# A nanobody against an Antarcticibacterium lipocalin-like protein

The nanobody covered a patch of β-strands and neighboring loops on a lipocalin-like domain-containing protein from Antarcticibacterium. The strands presented methionine, valine, isoleucine and cysteine side chains, bordered by more polar, partly acidic loops. All structures and binding changes described here were computed, and none was measured.

Target sequence: MVKKLLLIPVMVFLFIHSTNAQDISGSWSWNSTEGNNMFTVELIQASEDNYRGNHCSVYLQGDRIDCNDTRDDFTIVLIRKAENIFQGSIRSGYSYAVGNVQLQYLPNEDTMLFSLKSAPKGEYYMPLEARMQRN

Starting nanobody: QVKLEESGGGLVQAGRSLRLSCAASEHTDIIYVMGWFRQAPGKERESVAVIFWRGNSTSYADSVKGRFTISRDNAKKTLYLQMNSLKPEDTAVYYCAAFDIRSREYESWGQGTQVTVSS

Predicted complex (target, then binder):
Amino acid sequence: MVKKLLLIPVMVFLFIHSTNAQDISGSWSWNSTEGNNMFTVELIQASEDNYRGNHCSVYLQGDRIDCNDTRDDFTIVLIRKAENIFQGSIRSGYSYAVGNVQLQYLPNEDTMLFSLKSAPKGEYYMPLEARMQRN
Amino acid sequence: QVKLEESGGGLVQAGRSLRLSCAASEHTDIIYVMGWFRQAPGKERESVAVIFWRGNSTSYADSVKGRFTISRDNAKKTLYLQMNSLKPEDTAVYYCAAFDIRSREYESWGQGTQVTVSS
């Protein structure tokens, strides 16, 4: 009796330690209020807590386009820091400089708050903050 | 390189509508942005509308916002421009173009299609 009960509850309780992590994989987009700037990110889950991906910006009505220029496989690298908080880096296609970013998933809205916490030191075209919609 | 061909231009009365098409000869994975441009006689070519090829994001020039709609059909490899409430000021040669991320220029252009809006 006790061994059967202990095995069943232990198995169930051990497996309830699953991450309730939201999967931010996919495509996300944002437009500026004036509508002349666009920004997208495409994310792939590389492991449980690691994401990689690519950005693409269209700024100044198509005059500046900052995206992956195929020099590297990814321009974005992220590590989960909390259930809905991801931090890492983004690389500009113009200067090749790297900035620090935070992405916060907002589950009630199914949106993502992009924040450029430290701008690339050089030419770049990406928003300081953007509330992004899932495509 | 992607080959682009515009169609759908013509003569139309002010207030009417016209739909332009741009057929792409092939899809490549590095084409992120396409757009419509126009050039009126004696003026520089200007951006009209741009679209992310793999998303819903679009951007419009102020002069066409609310009247023009850019869209795409990925299965047909075709870019569209729906032009409503046309004005004589919209008279121009319209071009579609694809951005080349490696050169950072719009390298692929169609031949252009004439749109003439009469009063």

Residues are numbered sequentially along each chain, without an antibody scheme. Each variant was built on and compared with the template, meaning the best design at that point. Mutations always refer to the nanobody.

## V33T

The sequence containing V33T was predicted to bind the target far more loosely. In CDR1, V33 had rested against target V58 and I65, whereas the threonine variant could not be placed reliably. The two side chains are similar in size, so the likely cost was putting a hydroxyl against a hydrophobic surface.

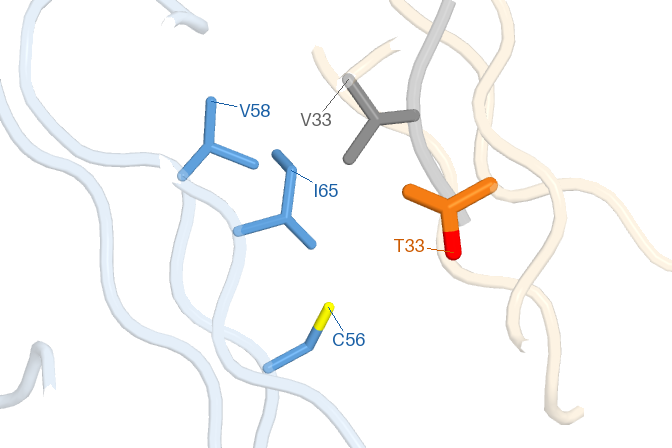
V33T beside target C56, V58 and I65, with the old side chain gray, the new one orange and target residues blue. Here and below, any dashes link polar atoms that lie close in one sampled model; a bond that most other predictions lack is treated as absent in the text.

## S57I

When S57I was modeled, the complex was destabilized. In CDR2, isoleucine kept the contact with target M38 and reached T40, but could not reproduce serine's hydrogen bond to target N31. The nanobody's T58 also lost its bond to that asparagine, and CDR1 lost some packing, apparently outweighing the gain.

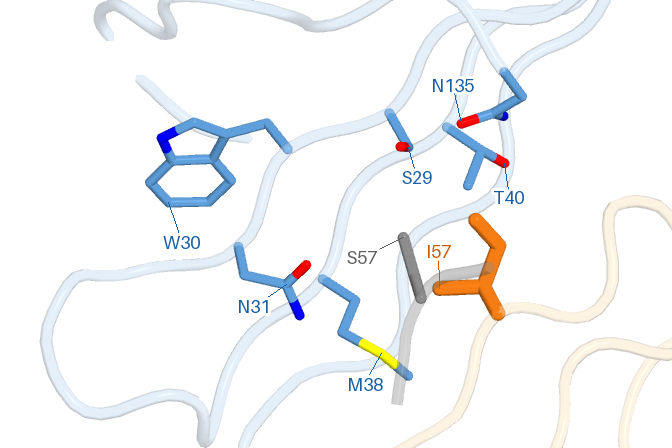
S57I with target N31, M38 and T40.

## R104Y

Our calculations indicated that R104Y disfavored complex formation. This CDR3 arginine had hydrogen-bonded to the backbone of target G93 and leaned on Y94. Tyrosine kept both and added contacts with target C67 and D69. Removing a positive charge near that aspartate may have cost more than the new contacts returned.

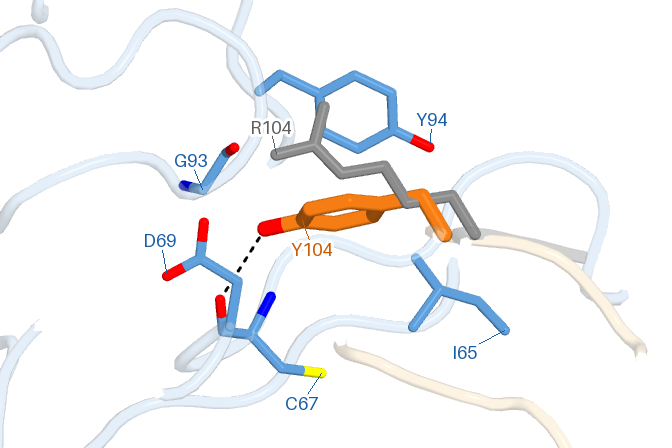
R104Y with target C67, D69, G93 and Y94.

## T58A

With T58A in place, the target was predicted to be engaged better, and this variant became the template. The CDR2 residue bonded to target N31 through its backbone both before and after. The gains lay nearby: nanobody S59 and K65 formed hydrogen bonds to target N36, and nanobody Y60 to target Q61. A smaller side chain may have let this stretch settle closer.

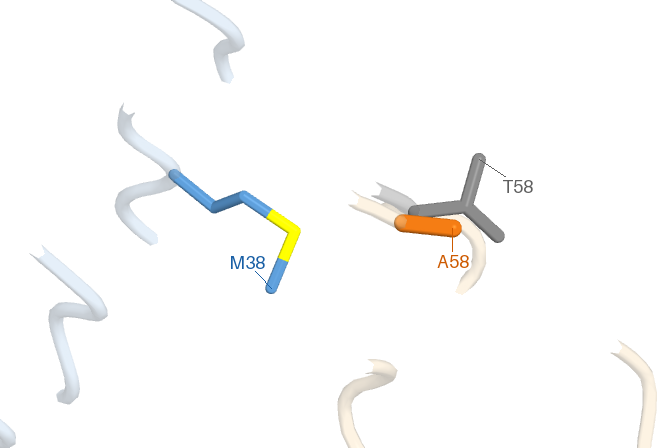
T58A with target M38.

## R104K

With R104K, predicted binding went up, and the mutation joined T58A in the template. Lysine kept the salt bridge that arginine had by then formed with target D69, along with the contacts to G93 and Y94, but lacked the hydrogen bond to target Y96. The contacts alone did not explain the improvement.

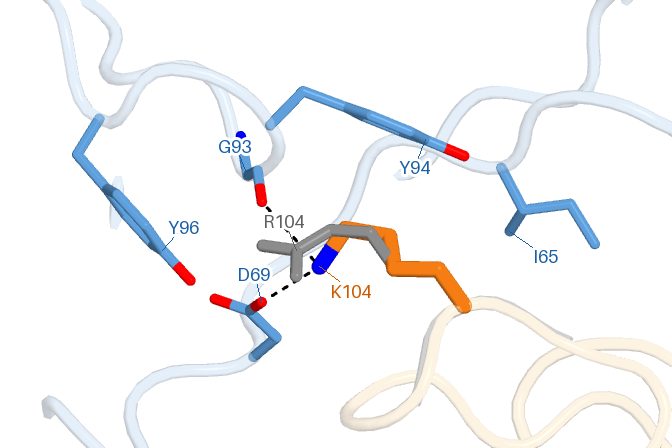
R104K with target D69, G93, Y94 and Y96.

## Y106W

The sequence containing Y106W was predicted to bind about as tightly as the template and was not kept. Both CDR3 aromatics hydrogen-bonded to the backbone of target G62, while their packing shifted from that glycine to target I65, in what seemed an even trade.

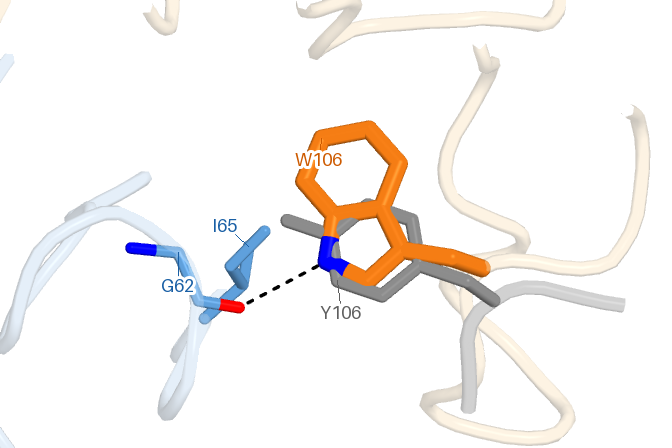
Y106W with target G62 and I65.

## Y32L + F99Q + K104T

When Y32L + F99Q + K104T was modeled, the complex was greatly destabilized, and no dependable arrangement emerged. In the template, CDR1 Y32 had covered target C56 and C67, CDR3 F99 had covered target I65, and K104 had paired with target D69. Two aromatic rings and a charge disappeared together, so the blame could not be divided.

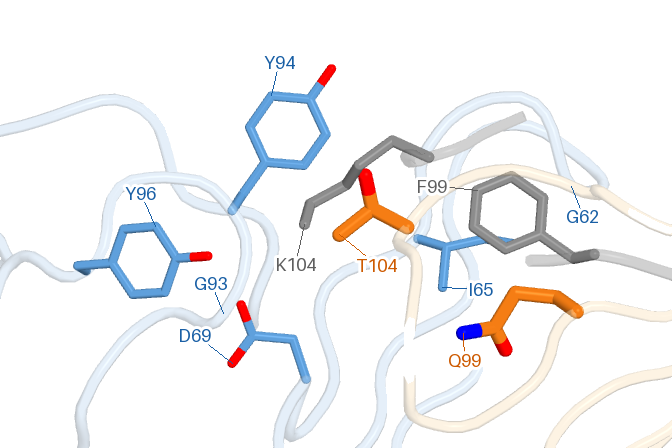
K104T and F99Q with target I65, D69 and Y94.

## V33L + F52L + R102Y

Our calculations indicated that V33L + F52L + R102Y strongly disfavored complex formation. L33 retained valine's partners, but L52 in CDR2 no longer reached target T40 and S57, and nanobody Y32 lost its contacts. In CDR3, Y102 removed a positive charge close to target R71. Any relief was presumably outweighed by poorer packing across the strands, although no mutation was isolated.

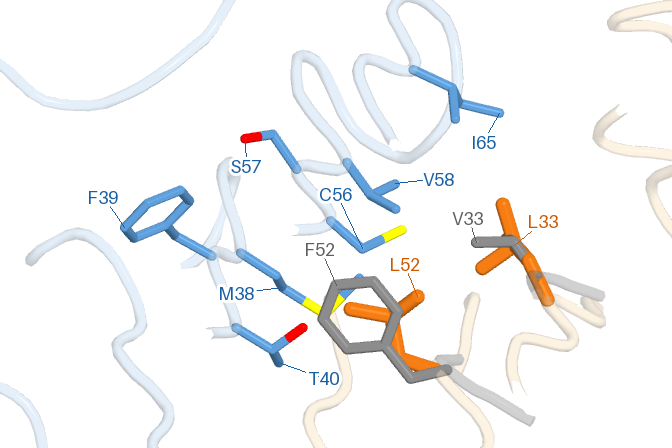
F52L and V33L with target M38, T40, C56, V58 and I65.

## G55A

With G55A in place, the modeled target was engaged about as well as by the template, which stayed unchanged. The CDR2 glycine had lacked a stable partner. Alanine's methyl met target T40 and nanobody N56 bonded to target N135, but losses elsewhere, including nanobody S59's packing against target M38, may have offset this.

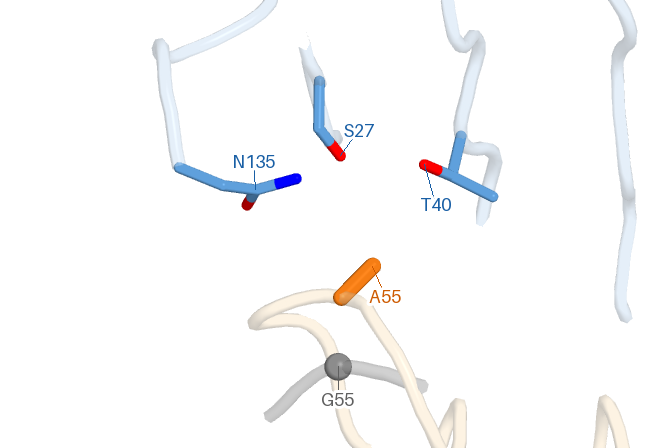
G55A with target S27, T40 and N135.

## F99I

With F99I, predicted binding went down sharply. Isoleucine still touched target I65, but nanobody V33 no longer did, and a new salt bridge from nanobody D29 to target R71 did not compensate. Hydrophobicity alone seemed insufficient here, perhaps because a broad aromatic ring supported the surrounding packing.

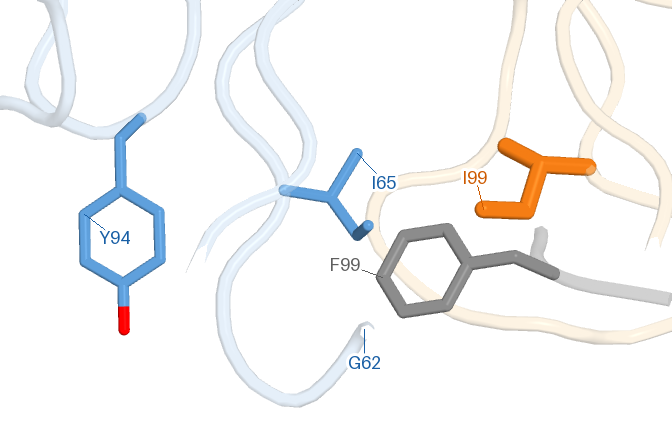
F99I with target G62, I65 and Y94.

## S57D

The sequence containing S57D was predicted to bind with essentially unchanged tightness and was not adopted. Aspartate exchanged serine's packing against target M38 for a hydrogen bond to target S29. Together with S57I, this suggested that a small polar group suited the position better than a branched hydrophobic one.

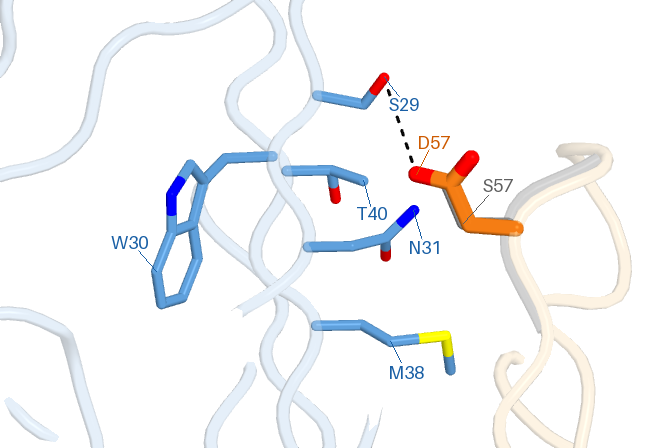
S57D with target S29, N31 and M38.

## S59G + F99W + Y106N

When S59G + F99W + Y106N was modeled, the stability of the complex was about the same, and the template stood. The nanobody nevertheless sat differently. Its G59 in CDR2 only grazed the target and N106 had no lasting contact, while W99 spread across target V58, G62 and I65 and bonded to the G62 backbone. The larger ring may have balanced the losses, but it was never tested alone.

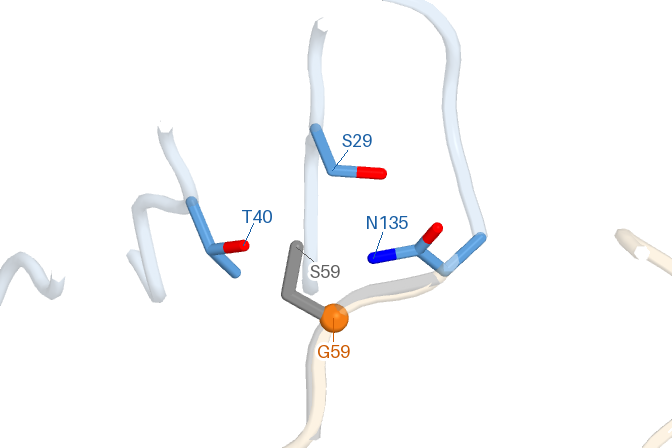
S59G with target S29, T40 and N135, the old nanobody being overlaid on the variant's pose.

## K104Q

Our calculations indicated that K104Q strongly disfavored complex formation. Glutamine stayed against target Y94 and hydrogen-bonded to it, but lost the salt bridge to target D69 and the bond to G93. As with tyrosine, a neutral side chain fell short, supporting a role for positive charge here.

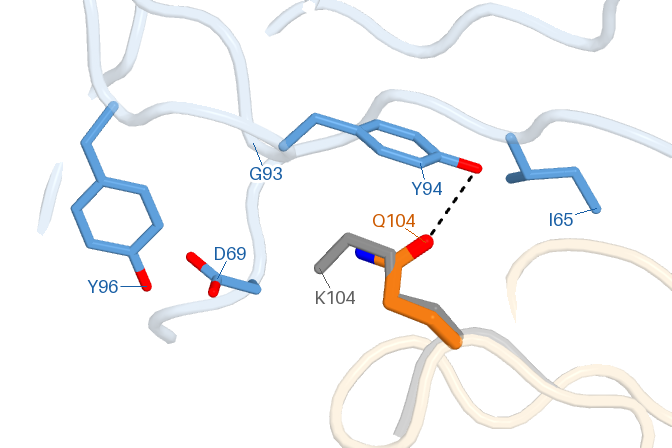
K104Q with target D69, G93 and Y94.

## A58F + F99I + I101F

With A58F + F99I + I101F in place, the target was predicted to be engaged far worse than by the template. F58 preserved the backbone bond to target N31. In CDR3, F101 left isoleucine's site on target I65, C67 and D69 for T70 and R71. F99I had already been very damaging alone, so the effects of the other two remained uncertain.

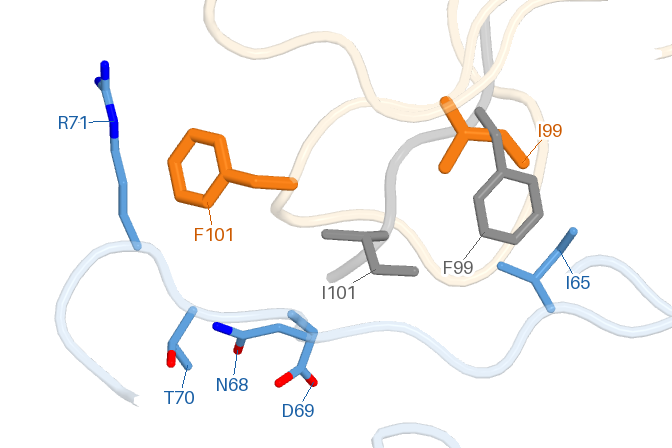
I101F and F99I with target I65, D69, T70 and R71, the old nanobody being overlaid on the variant's pose.

## S57G + R102L + Y106D

With S57G + R102L + Y106D, predicted binding fell steeply, and the nanobody could not be positioned with confidence. The mutations removed the side chain that touched target M38, the charge near target R71 and the ring against target G62. Burying an aspartate where that ring had been was one plausible cost, but the combination could not establish it.

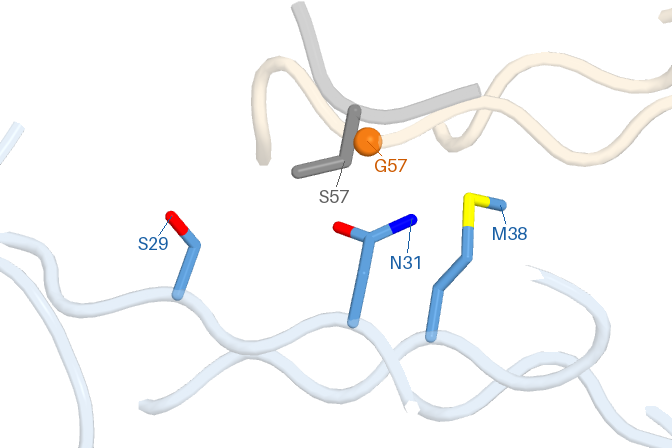
S57G with target S29, N31 and M38, the variant being overlaid on the template's pose.

## S59K

The sequence containing S59K was predicted to bind much more loosely. Serine had hydrogen-bonded to the backbone of target G35 and N36. Lysine kept a bond to target Q61 but lost those two, and nanobody V50 and Y106 stopped packing against target G62. The long, charged side chain probably fitted poorly between these loops.

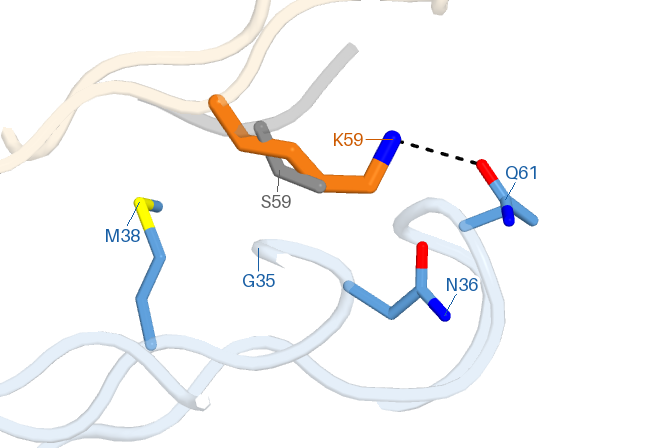
S59K with target G35, N36, M38 and Q61.

## I101W

When I101W was modeled, the complex was severely destabilized. Tryptophan kept isoleucine's partners and added target D66 and N68, while nanobody Y32 lost its hydrogen bond to the target N68 backbone. The broader contact may have reflected crowding more than a good fit.

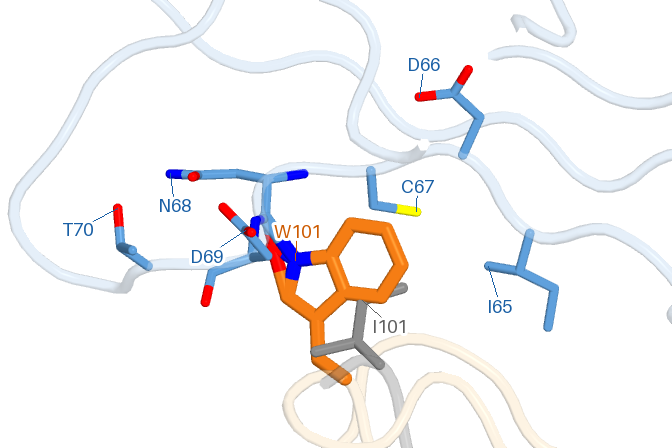
I101W with target I65, D66, C67, N68 and D69.

## G55A + I101V + Y106W

Our calculations indicated that G55A + I101V + Y106W favored complex formation, and all three mutations were kept. A55 met target T40. The smaller V101 retained target C67 and D69 but released I65, which W106 now touched, and nanobody V50 moved onto target M38 and V58. G55A and Y106W had each been neutral alone, so the gain could have come from I101V or from cooperation, such as valine making room for tryptophan.

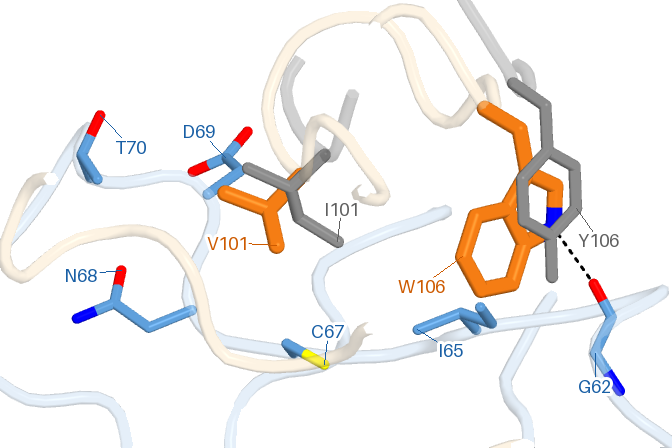
I101V and Y106W with target G62, I65, C67 and D69.

## The resulting design

The best design carried G55A + T58A + I101V + R104K + Y106W. It was predicted to bind far better than the starting nanobody, with a confidently modeled interface.

Final sequence: QVKLEESGGGLVQAGRSLRLSCAASEHTDIIYVMGWFRQAPGKERESVAVIFWRANSASYADSVKGRFTISRDNAKKTLYLQMNSLKPEDTAVYYCAAFDVRSKEWESWGQGTQVTVSS

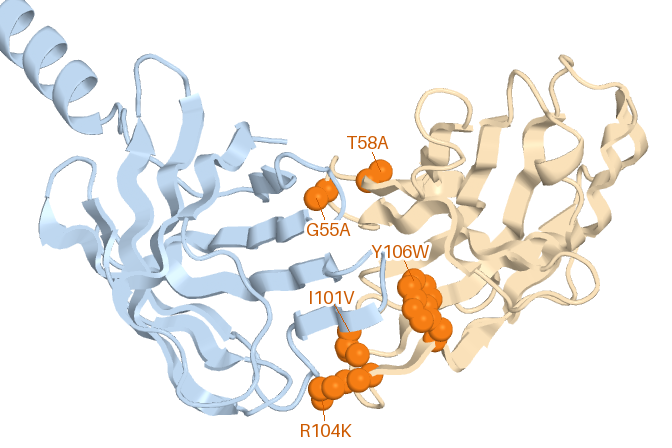
The whole final complex, with the target pale blue, the nanobody pale orange and side chains that differ from the start as orange spheres.

## What this target wants from a binder

The predictions favored a closely fitted hydrophobic center: nanobody V33 against target V58 and I65, and an aromatic at position 99 over that same isoleucine. Nanobody Y32 and F52 also covered the strands, although they were changed only in combinations. Around this center, the favored nanobody had a positive charge at 104, preferably lysine, near target D69, G93 and Y94, though the salt bridge itself was absent from the final model. It also had a compact aliphatic residue at 101, a hydrogen-bonding aromatic at 106 beside target G62, and small CDR2 residues, with alanine at 58, a polar group at 57 and serine at 59.

The predictions argued against a polar group at nanobody position 33, a branched hydrophobe at 57, lysine at 59, loss of the ring at 99, a bulky aromatic at 101 and a neutral residue at 104. Side chains that touched more of the target often fared worse, so size and chemistry appeared to matter more than reach.